Researcher: The target is the PTS system glucose-specific EIIA component, with this sequence: MGLFDKLKSLVSDDKKDTGTIEIVAPLSGEIVNIEDVPDVVFAEKIVGDGIAIKPTGNKMVAPVDGTIGKIFETNHAFSIESDSGIELFVHFGIDTVELKGEGFKRIAEEGQRVKVGDPVIEFDLPLLEEKAKSTLTPVVISNMDEIKELIKLSGSVTVGETPVIRIKK

The binder starts as: SLSRAERQQRRLLRILRKLRRLAANSGNPANRRRFQRIYNSPTFRDAYREFEGDPEMREPLDTADRQYFVIRAQ

Co-folded model of the target and the binder:
């Protein structure tokens, strides 16, 4: 190994961060603090910690590589267990169960293996903005007792691309 | 690790545990108000509906319903 190769390796942006898990946006929109969601169960973090997204797109996708757990009967919410052992819950809107599936189309199946960006649920945003109490969409970690560090990001996000949360187990 | 079924029930069980604690301390009016806010929250109603057909969840859910009835009468 020559001197220049050794110098390149010393100034490399190669991070030795093998313990950091990245959660990407399951839907496009704007990150909002979970405390601002109009539902006490989410806002007080009873079911976990995370962020919410004010949606702008028309689909929810896998935010991690893993296995789809539950897809609620009315297709507004799903859980996913990452290959790294993080359980996530994504719940489109608030009180959206009362729409009885209107505005949602299930694409994935419970137990399905997925990679980041694979489609899970499609949604009709104009209809849901008209009929739902709120479209704010919690994205929370359900197994917080297995988490050492949770870093919440902010700003505008693109489905399947932009990170929203970083985790150390 | 937990089974898939146990992971799916975890969120509902966390809500029910919180409700049980509030009911046990319902002499304090703030706890009664907080119980009602959680019990009537869209998220609890959502989880209730999703799991009400599960035989393992019948007793915990019936308990929450009885507690709500008592607390509302206060």
């Amino acid at each position: 190994m020559g001197l220049f190769d050794k110098l390149k390796s010393l100034v490399s942006d190669d991070k030795k961060d093998t313990g950091t898990i990245e959660i990407v946006a399951p839907l496009s929109g704007e990150i909002v603090n979970i405390e601002d969601v109009p539902d006490v169960v989410f806002a007080e973090k009873i079911v976990g910690d995370g962020i919410a997204i004010k949606p702008t797109g028309n689909k929810m996708v896998a935010p991690v590589d893993g296995t789809i757990g539950k897809i609620f009967e009315t297709n507004h919410a799903f859980s996913i267990e990452s290959d790294s052992g993080i359980e996530l819950f994504v719940h489109f809107g608030i009180d959206t169960v009362e729409l009885k599936g209107e505005g949602f189309k299930r694409i994935a199946e419970e137990g399905q293996r997925v990679k980041v960006g694979d489609p899970v649920i499609e949604f009709d945003l104009p209809l849901l903005e008209e009929k739902a109490k709120s479209t704010l969409t919690p994205v929370v970690i359900s197994n917080m007792d297995e988490i050492k560090e949770l870093i919440k990001l902010s700003g505008s996000v693109t489905v399947g691309e932009t990170p929203v949360i970083r985790i150390k187990k | 690790s937990l089974s898939r079924a146990e992971r799916q029930q975890r969120r509902l069980l966390r809500i029910l545990r919180k409700l049980r604690r509030l009911a046990a301390n319902s002499g304090n009016p703030a706890n009664r108000r907080r119980f009602q806010r959680i019990y009537n929250s869209p998220t609890f109603r959502d989880a209730y509906r999703e799991f009400e057909g599960d035989p393992e969840m019948r007793e915990p859910l019936d308990t929450a319903d009885r507690q709500y009835f008592v607390i509302r009468a206060q």

Modeller: All structures here are computer models, and the effects on binding are predicted from them rather than measured.

Researcher: What happens with arginine 49 to threonine, in the binder's third helix?

Modeller: The predicted effect is neutral. Arg49 lies near the target's Lys100, another positive charge, while Thr49 makes no lasting contact. Removing that possible repulsion seems to matter little, so the starting design stays as the template, our best so far.

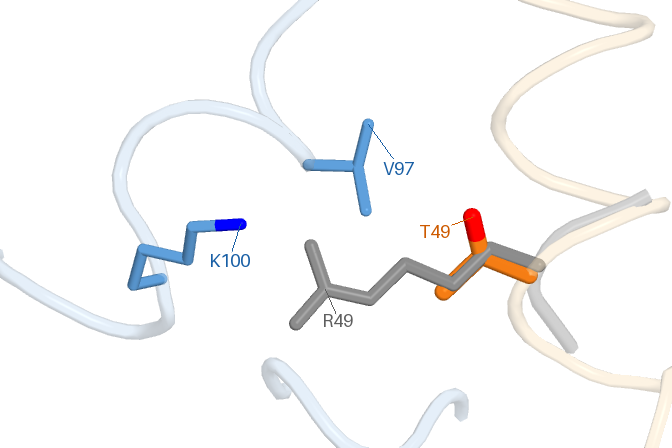
Arginine 49 to threonine, with the old side chain in gray, the new one in orange, and target residues Val97 and Lys100 in blue. The close-ups each come from a single predicted structure, whose polar contacts are dashed; the description keeps to bonds found in a majority of the models.

Researcher: And arginine 34 to leucine, in the second helix?

Modeller: This mutant comes out level in the prediction. Arg34 forms a salt bridge with the target's Glu44, whereas leucine only grazes target Val40. The binder's Arg37 also loses its bridge to Glu44, which suggests these charge pairs add little. The template stays.

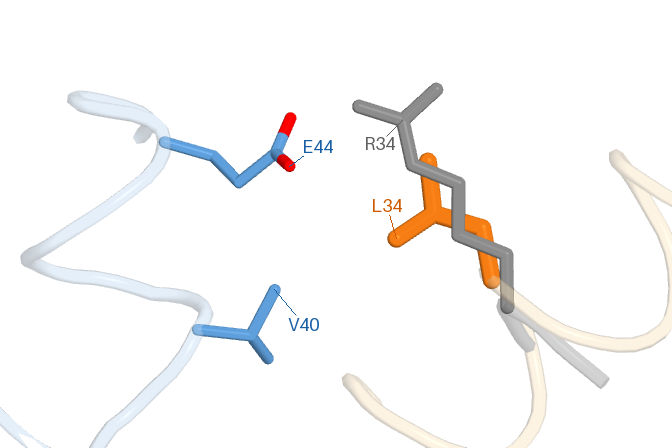
Arginine 34 to leucine, beside target Val40 and Glu44.

Researcher: What about arginine 34 to phenylalanine?

Modeller: Expected affinity is again about the same. The ring rests against target Val40 and Glu44, but the bridges from binder Arg34 and Arg37 go, and binder Arg7 and Gln8 lose some packing. The new contact may simply offset the losses. We keep arginine.

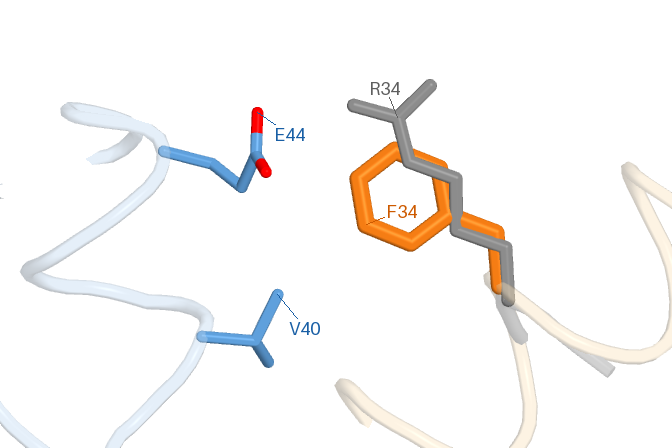
Arginine 34 to phenylalanine, with target Val40 and Glu44.

Researcher: How does glutamate 50 to tyrosine fare, in the third helix?

Modeller: It comes out behind in the prediction and is dropped. Glu50 lies against target Lys70 and Phe72, forms a salt bridge with that lysine, and hydrogen-bonds to the backbone of target Glu73 despite their like charges. Tyrosine cannot be placed reliably, so losing the charge pair is only a plausible explanation.

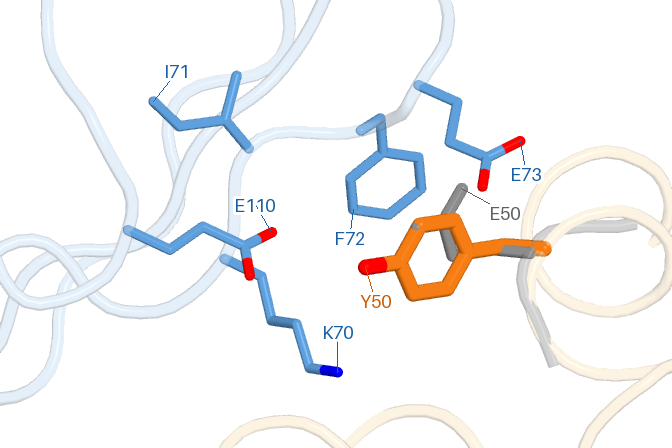
Glutamate 50 to tyrosine, near target Lys70, Phe72 and Glu73.

Researcher: In the same helix, what does threonine 43 to alanine do?

Modeller: It is expected to enhance affinity greatly, and this mutant becomes the template. Alanine gives up threonine's side-chain hydrogen bond to target Asp39, but keeps the backbone bond to it and still nestles against target Val41 and Phe42. Elsewhere, binder Arg49 trades the vicinity of target Lys100 for contact with Val97. My inference is that this spot is tight, and a small side chain is worth more than the hydroxyl's bond.

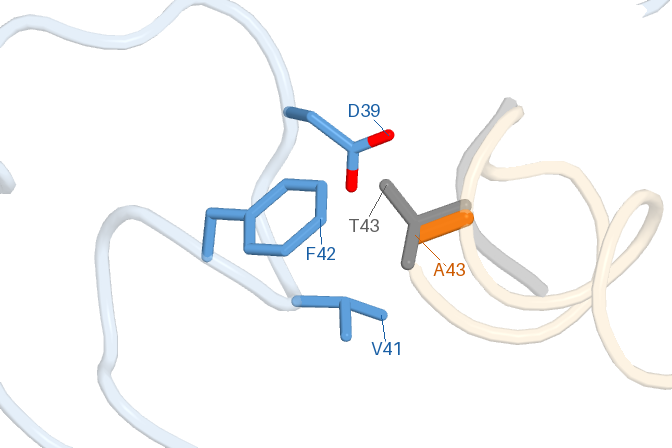
Threonine 43 to alanine, among target Asp39, Val41 and Phe42.

Researcher: On that template, what about glutamate 50 to aspartate?

Modeller: The predicted effect is strongly negative, so Glu50 stays. Aspartate still pairs with target Lys70 and touches Phe72, but no longer lies along the lysine, and binder Arg11 loses its hydrogen bond to target Ser142. Aspartate is one carbon shorter, so reach may matter as well as charge, though the contacts hardly account for so large a drop.

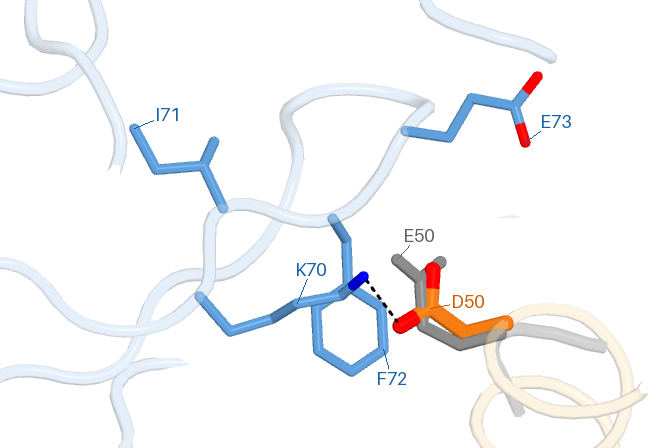
Glutamate 50 to aspartate, with target Lys70, Phe72 and Glu73.

Researcher: And alanine 43 to valine?

Modeller: That is expected to be a much weaker binder. Valine touches target Asp39, Val41 and Phe42, but the backbone hydrogen bond to Asp39 disappears, and binder Pro42 parts from target Ile94. New polar contacts, including binder Ser41 to target Asp39, do not compensate. Valine and threonine both branch close to the backbone and probably crowd this site. Alanine stays.

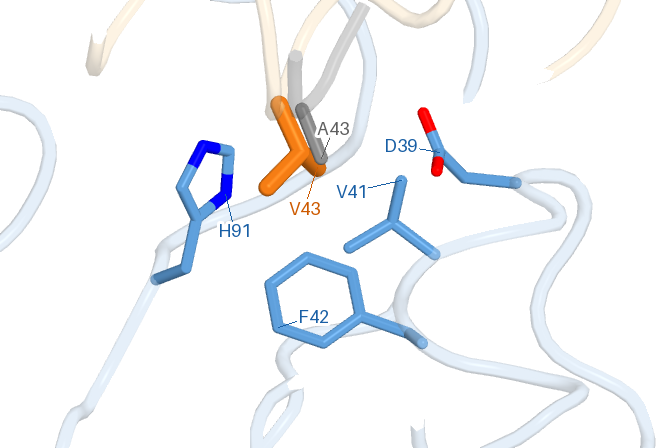
Alanine 43 to valine, near target Asp39, Val41, Phe42 and His91.

Researcher: In the first helix, how about isoleucine 15 to tryptophan?

Modeller: It comes out far behind in the prediction. Ile15 sits against a hydrophobic patch formed by target Val41, Ile46 and Val47. Tryptophan's position is uncertain, but its double ring may be too bulky there. The template keeps isoleucine.

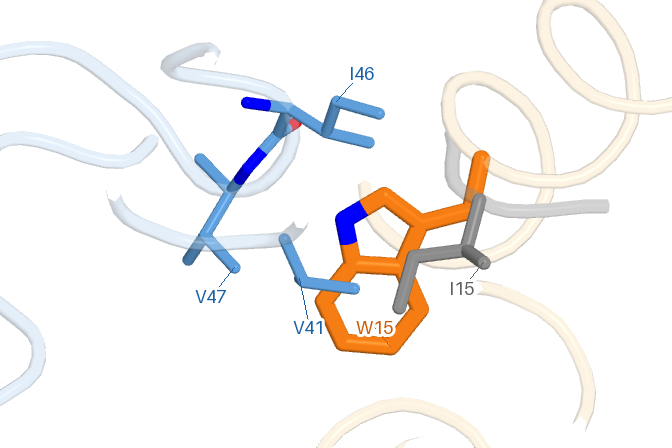
Isoleucine 15 to tryptophan, with target Val41, Ile46 and Val47.

Researcher: What comes of arginine 4 to glutamate, near that helix's start?

Modeller: The swap is expected to reduce affinity and is not kept. Arg4 has no persistent partner, while glutamate touches target Gly69. However, binder Arg11 loses its bond to target Ser142, and binder Glu50 comes away from target Phe72. The charge reversal may shift how the binder sits, although the local contact does not explain why.

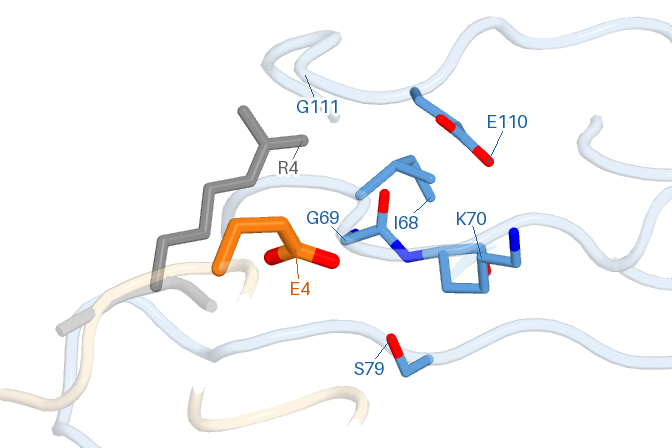
Arginine 4 to glutamate, near target Gly69, Lys70 and Glu110.

Researcher: And aspartate 46 to arginine, in the third helix?

Modeller: A large negative effect is predicted, leaving the template unchanged. Asp46 hydrogen-bonds to the target's His76 and His91 while tucked against Phe72 and Val97. Arginine has no dependable placement. Being long, positive and a hydrogen-bond donor, it is unlikely to replace a compact acceptor.

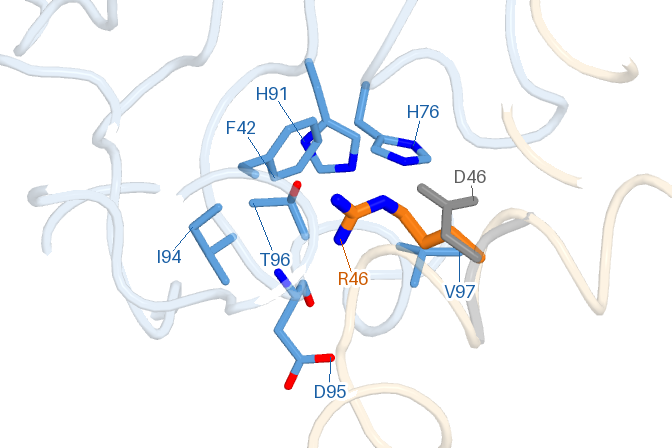
Aspartate 46 to arginine, overlaid on the template's pose, with target His76, His91 and Val97.

Researcher: What about arginine 14 to leucine, in the first helix?

Modeller: This one comes out ahead in the prediction and joins Ala43 in the template. Arg14 forms a salt bridge with target Asp145 and a hydrogen bond to the backbone of Ser142. Leucine exchanges these for contact with target Val47. Covering that nonpolar side chain probably pays more than polar bonds that compete with water.

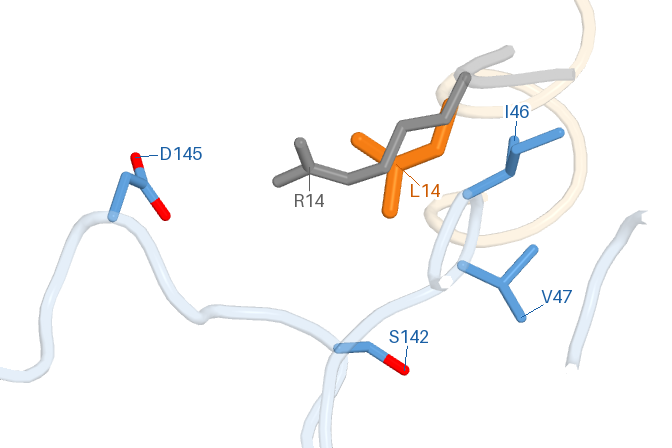
Arginine 14 to leucine, beside target Val47, Ser142 and Asp145.

Researcher: How does aspartate 46 to histidine compare with that template?

Modeller: It is expected to reduce affinity sharply. The model cannot settle where histidine sits, so nothing clearly replaces aspartate's bonds to target His76 and His91. Together with the arginine mutant, this suggests the site needs a small, negatively charged group. Asp46 remains.

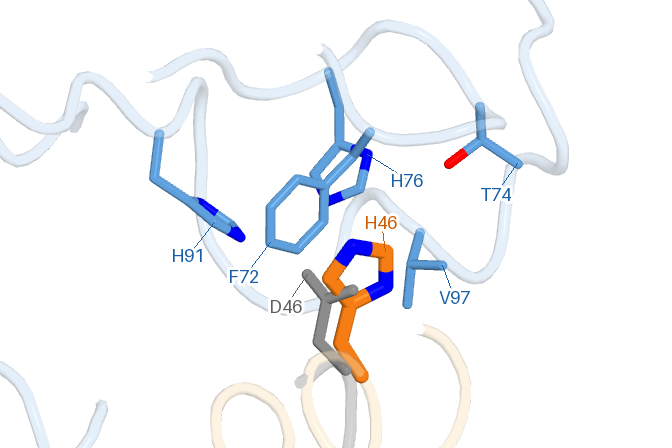
Aspartate 46 to histidine, overlaid on the template's pose, with target Phe72, His76 and His91.

Researcher: And arginine 10 to lysine, in the first helix?

Modeller: The predicted effect is negative, so arginine stays. In this template, Arg10 lies against target Ser142 and Asn143. Lysine instead forms a salt bridge with target Glu87, and binder Ile38 loses touch with target Val40. Since the charge is unchanged, arginine's broad, flat tip may be what suits this loop.

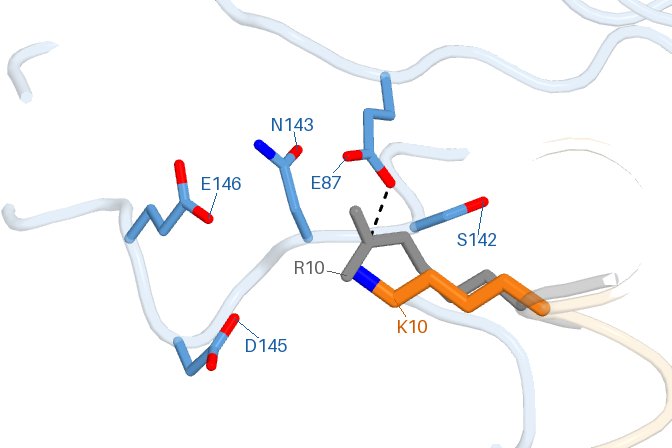
Arginine 10 to lysine, among target Glu87, Ser142 and Asn143.

Researcher: One helical turn earlier, what does arginine 7 to asparagine do?

Modeller: That mutant is expected to be a weaker binder and is set aside. Arg7 leans on target Glu81 and forms a salt bridge with it. Asparagine hydrogen-bonds to Glu81 and touches target Glu87, while binder Gln8 gains contact with target Gly69 and Lys70. A neutral amide presumably complements this acidic patch less well than a positive charge.

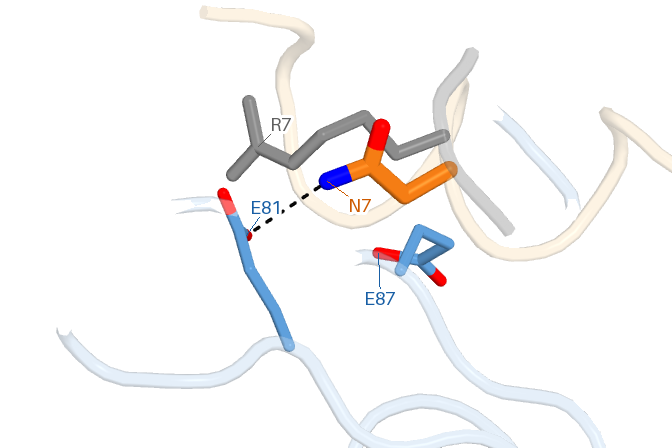
Arginine 7 to asparagine, with target Glu81 and Glu87.

Researcher: What about arginine 11 to phenylalanine, in the same helix?

Modeller: The predicted effect is positive, and the swap enters the template. Arg11 touches target Val47 and Phe89 and hydrogen-bonds to Ser142. Phenylalanine loses that bond but keeps the nonpolar contacts and also reaches target Phe42 and Phe72. Binder Arg10 and Leu14 meanwhile gain contacts with target Ser142. A ring likely suits this aromatic hollow better than a charged group does.

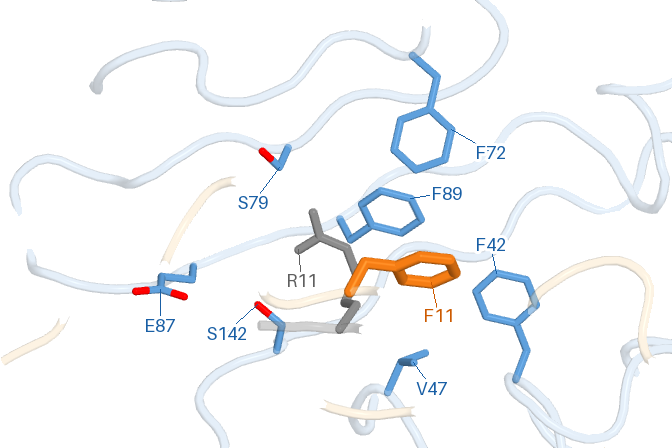
Arginine 11 to phenylalanine, among target Phe42, Val47, Phe72 and Phe89.

Researcher: Which design ranks highest overall?

Modeller: The one combining threonine 43 to alanine, arginine 14 to leucine and arginine 11 to phenylalanine. It comes out far ahead of the start in the prediction, with a confidently modelled interface. Its sequence is: SLSRAERQQRFLLLILRKLRRLAANSGNPANRRRFQRIYNSPAFRDAYREFEGDPEMREPLDTADRQYFVIRAQ

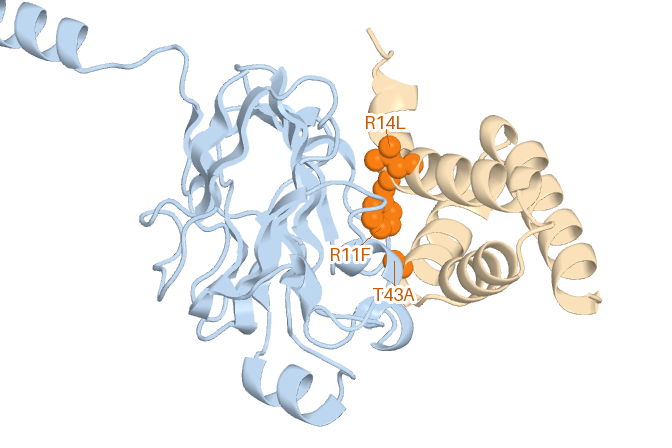
The whole final complex, with the target in pale blue, the binder in pale orange, and the changed side chains Phe11, Leu14 and Ala43 as orange spheres.

Researcher: So what does this target want from a binder?

Modeller: The predictions favor well-fitted nonpolar side chains over its hydrophobic face: an aromatic ring at binder position 11 among the target's phenylalanines, leucine at 14 and isoleucine at 15 by target Val47, and a small alanine at 43 with its backbone bonded to target Asp39.

Around that core they favor specific polar partners: binder Asp46 for target His76 and His91, Glu50 for target Lys70, Arg7 for target Glu81, and Arg10 along the target's Ser142 loop. Binder positions 34 and 49 tolerate the swaps tried.

They argue against branched side chains at 43, tryptophan at 15, glutamate at 4, and replacing the acids at 46 and 50 or the arginines at 7 and 10. Even swaps that preserve charge, as at 10 and 50, can lower predicted affinity.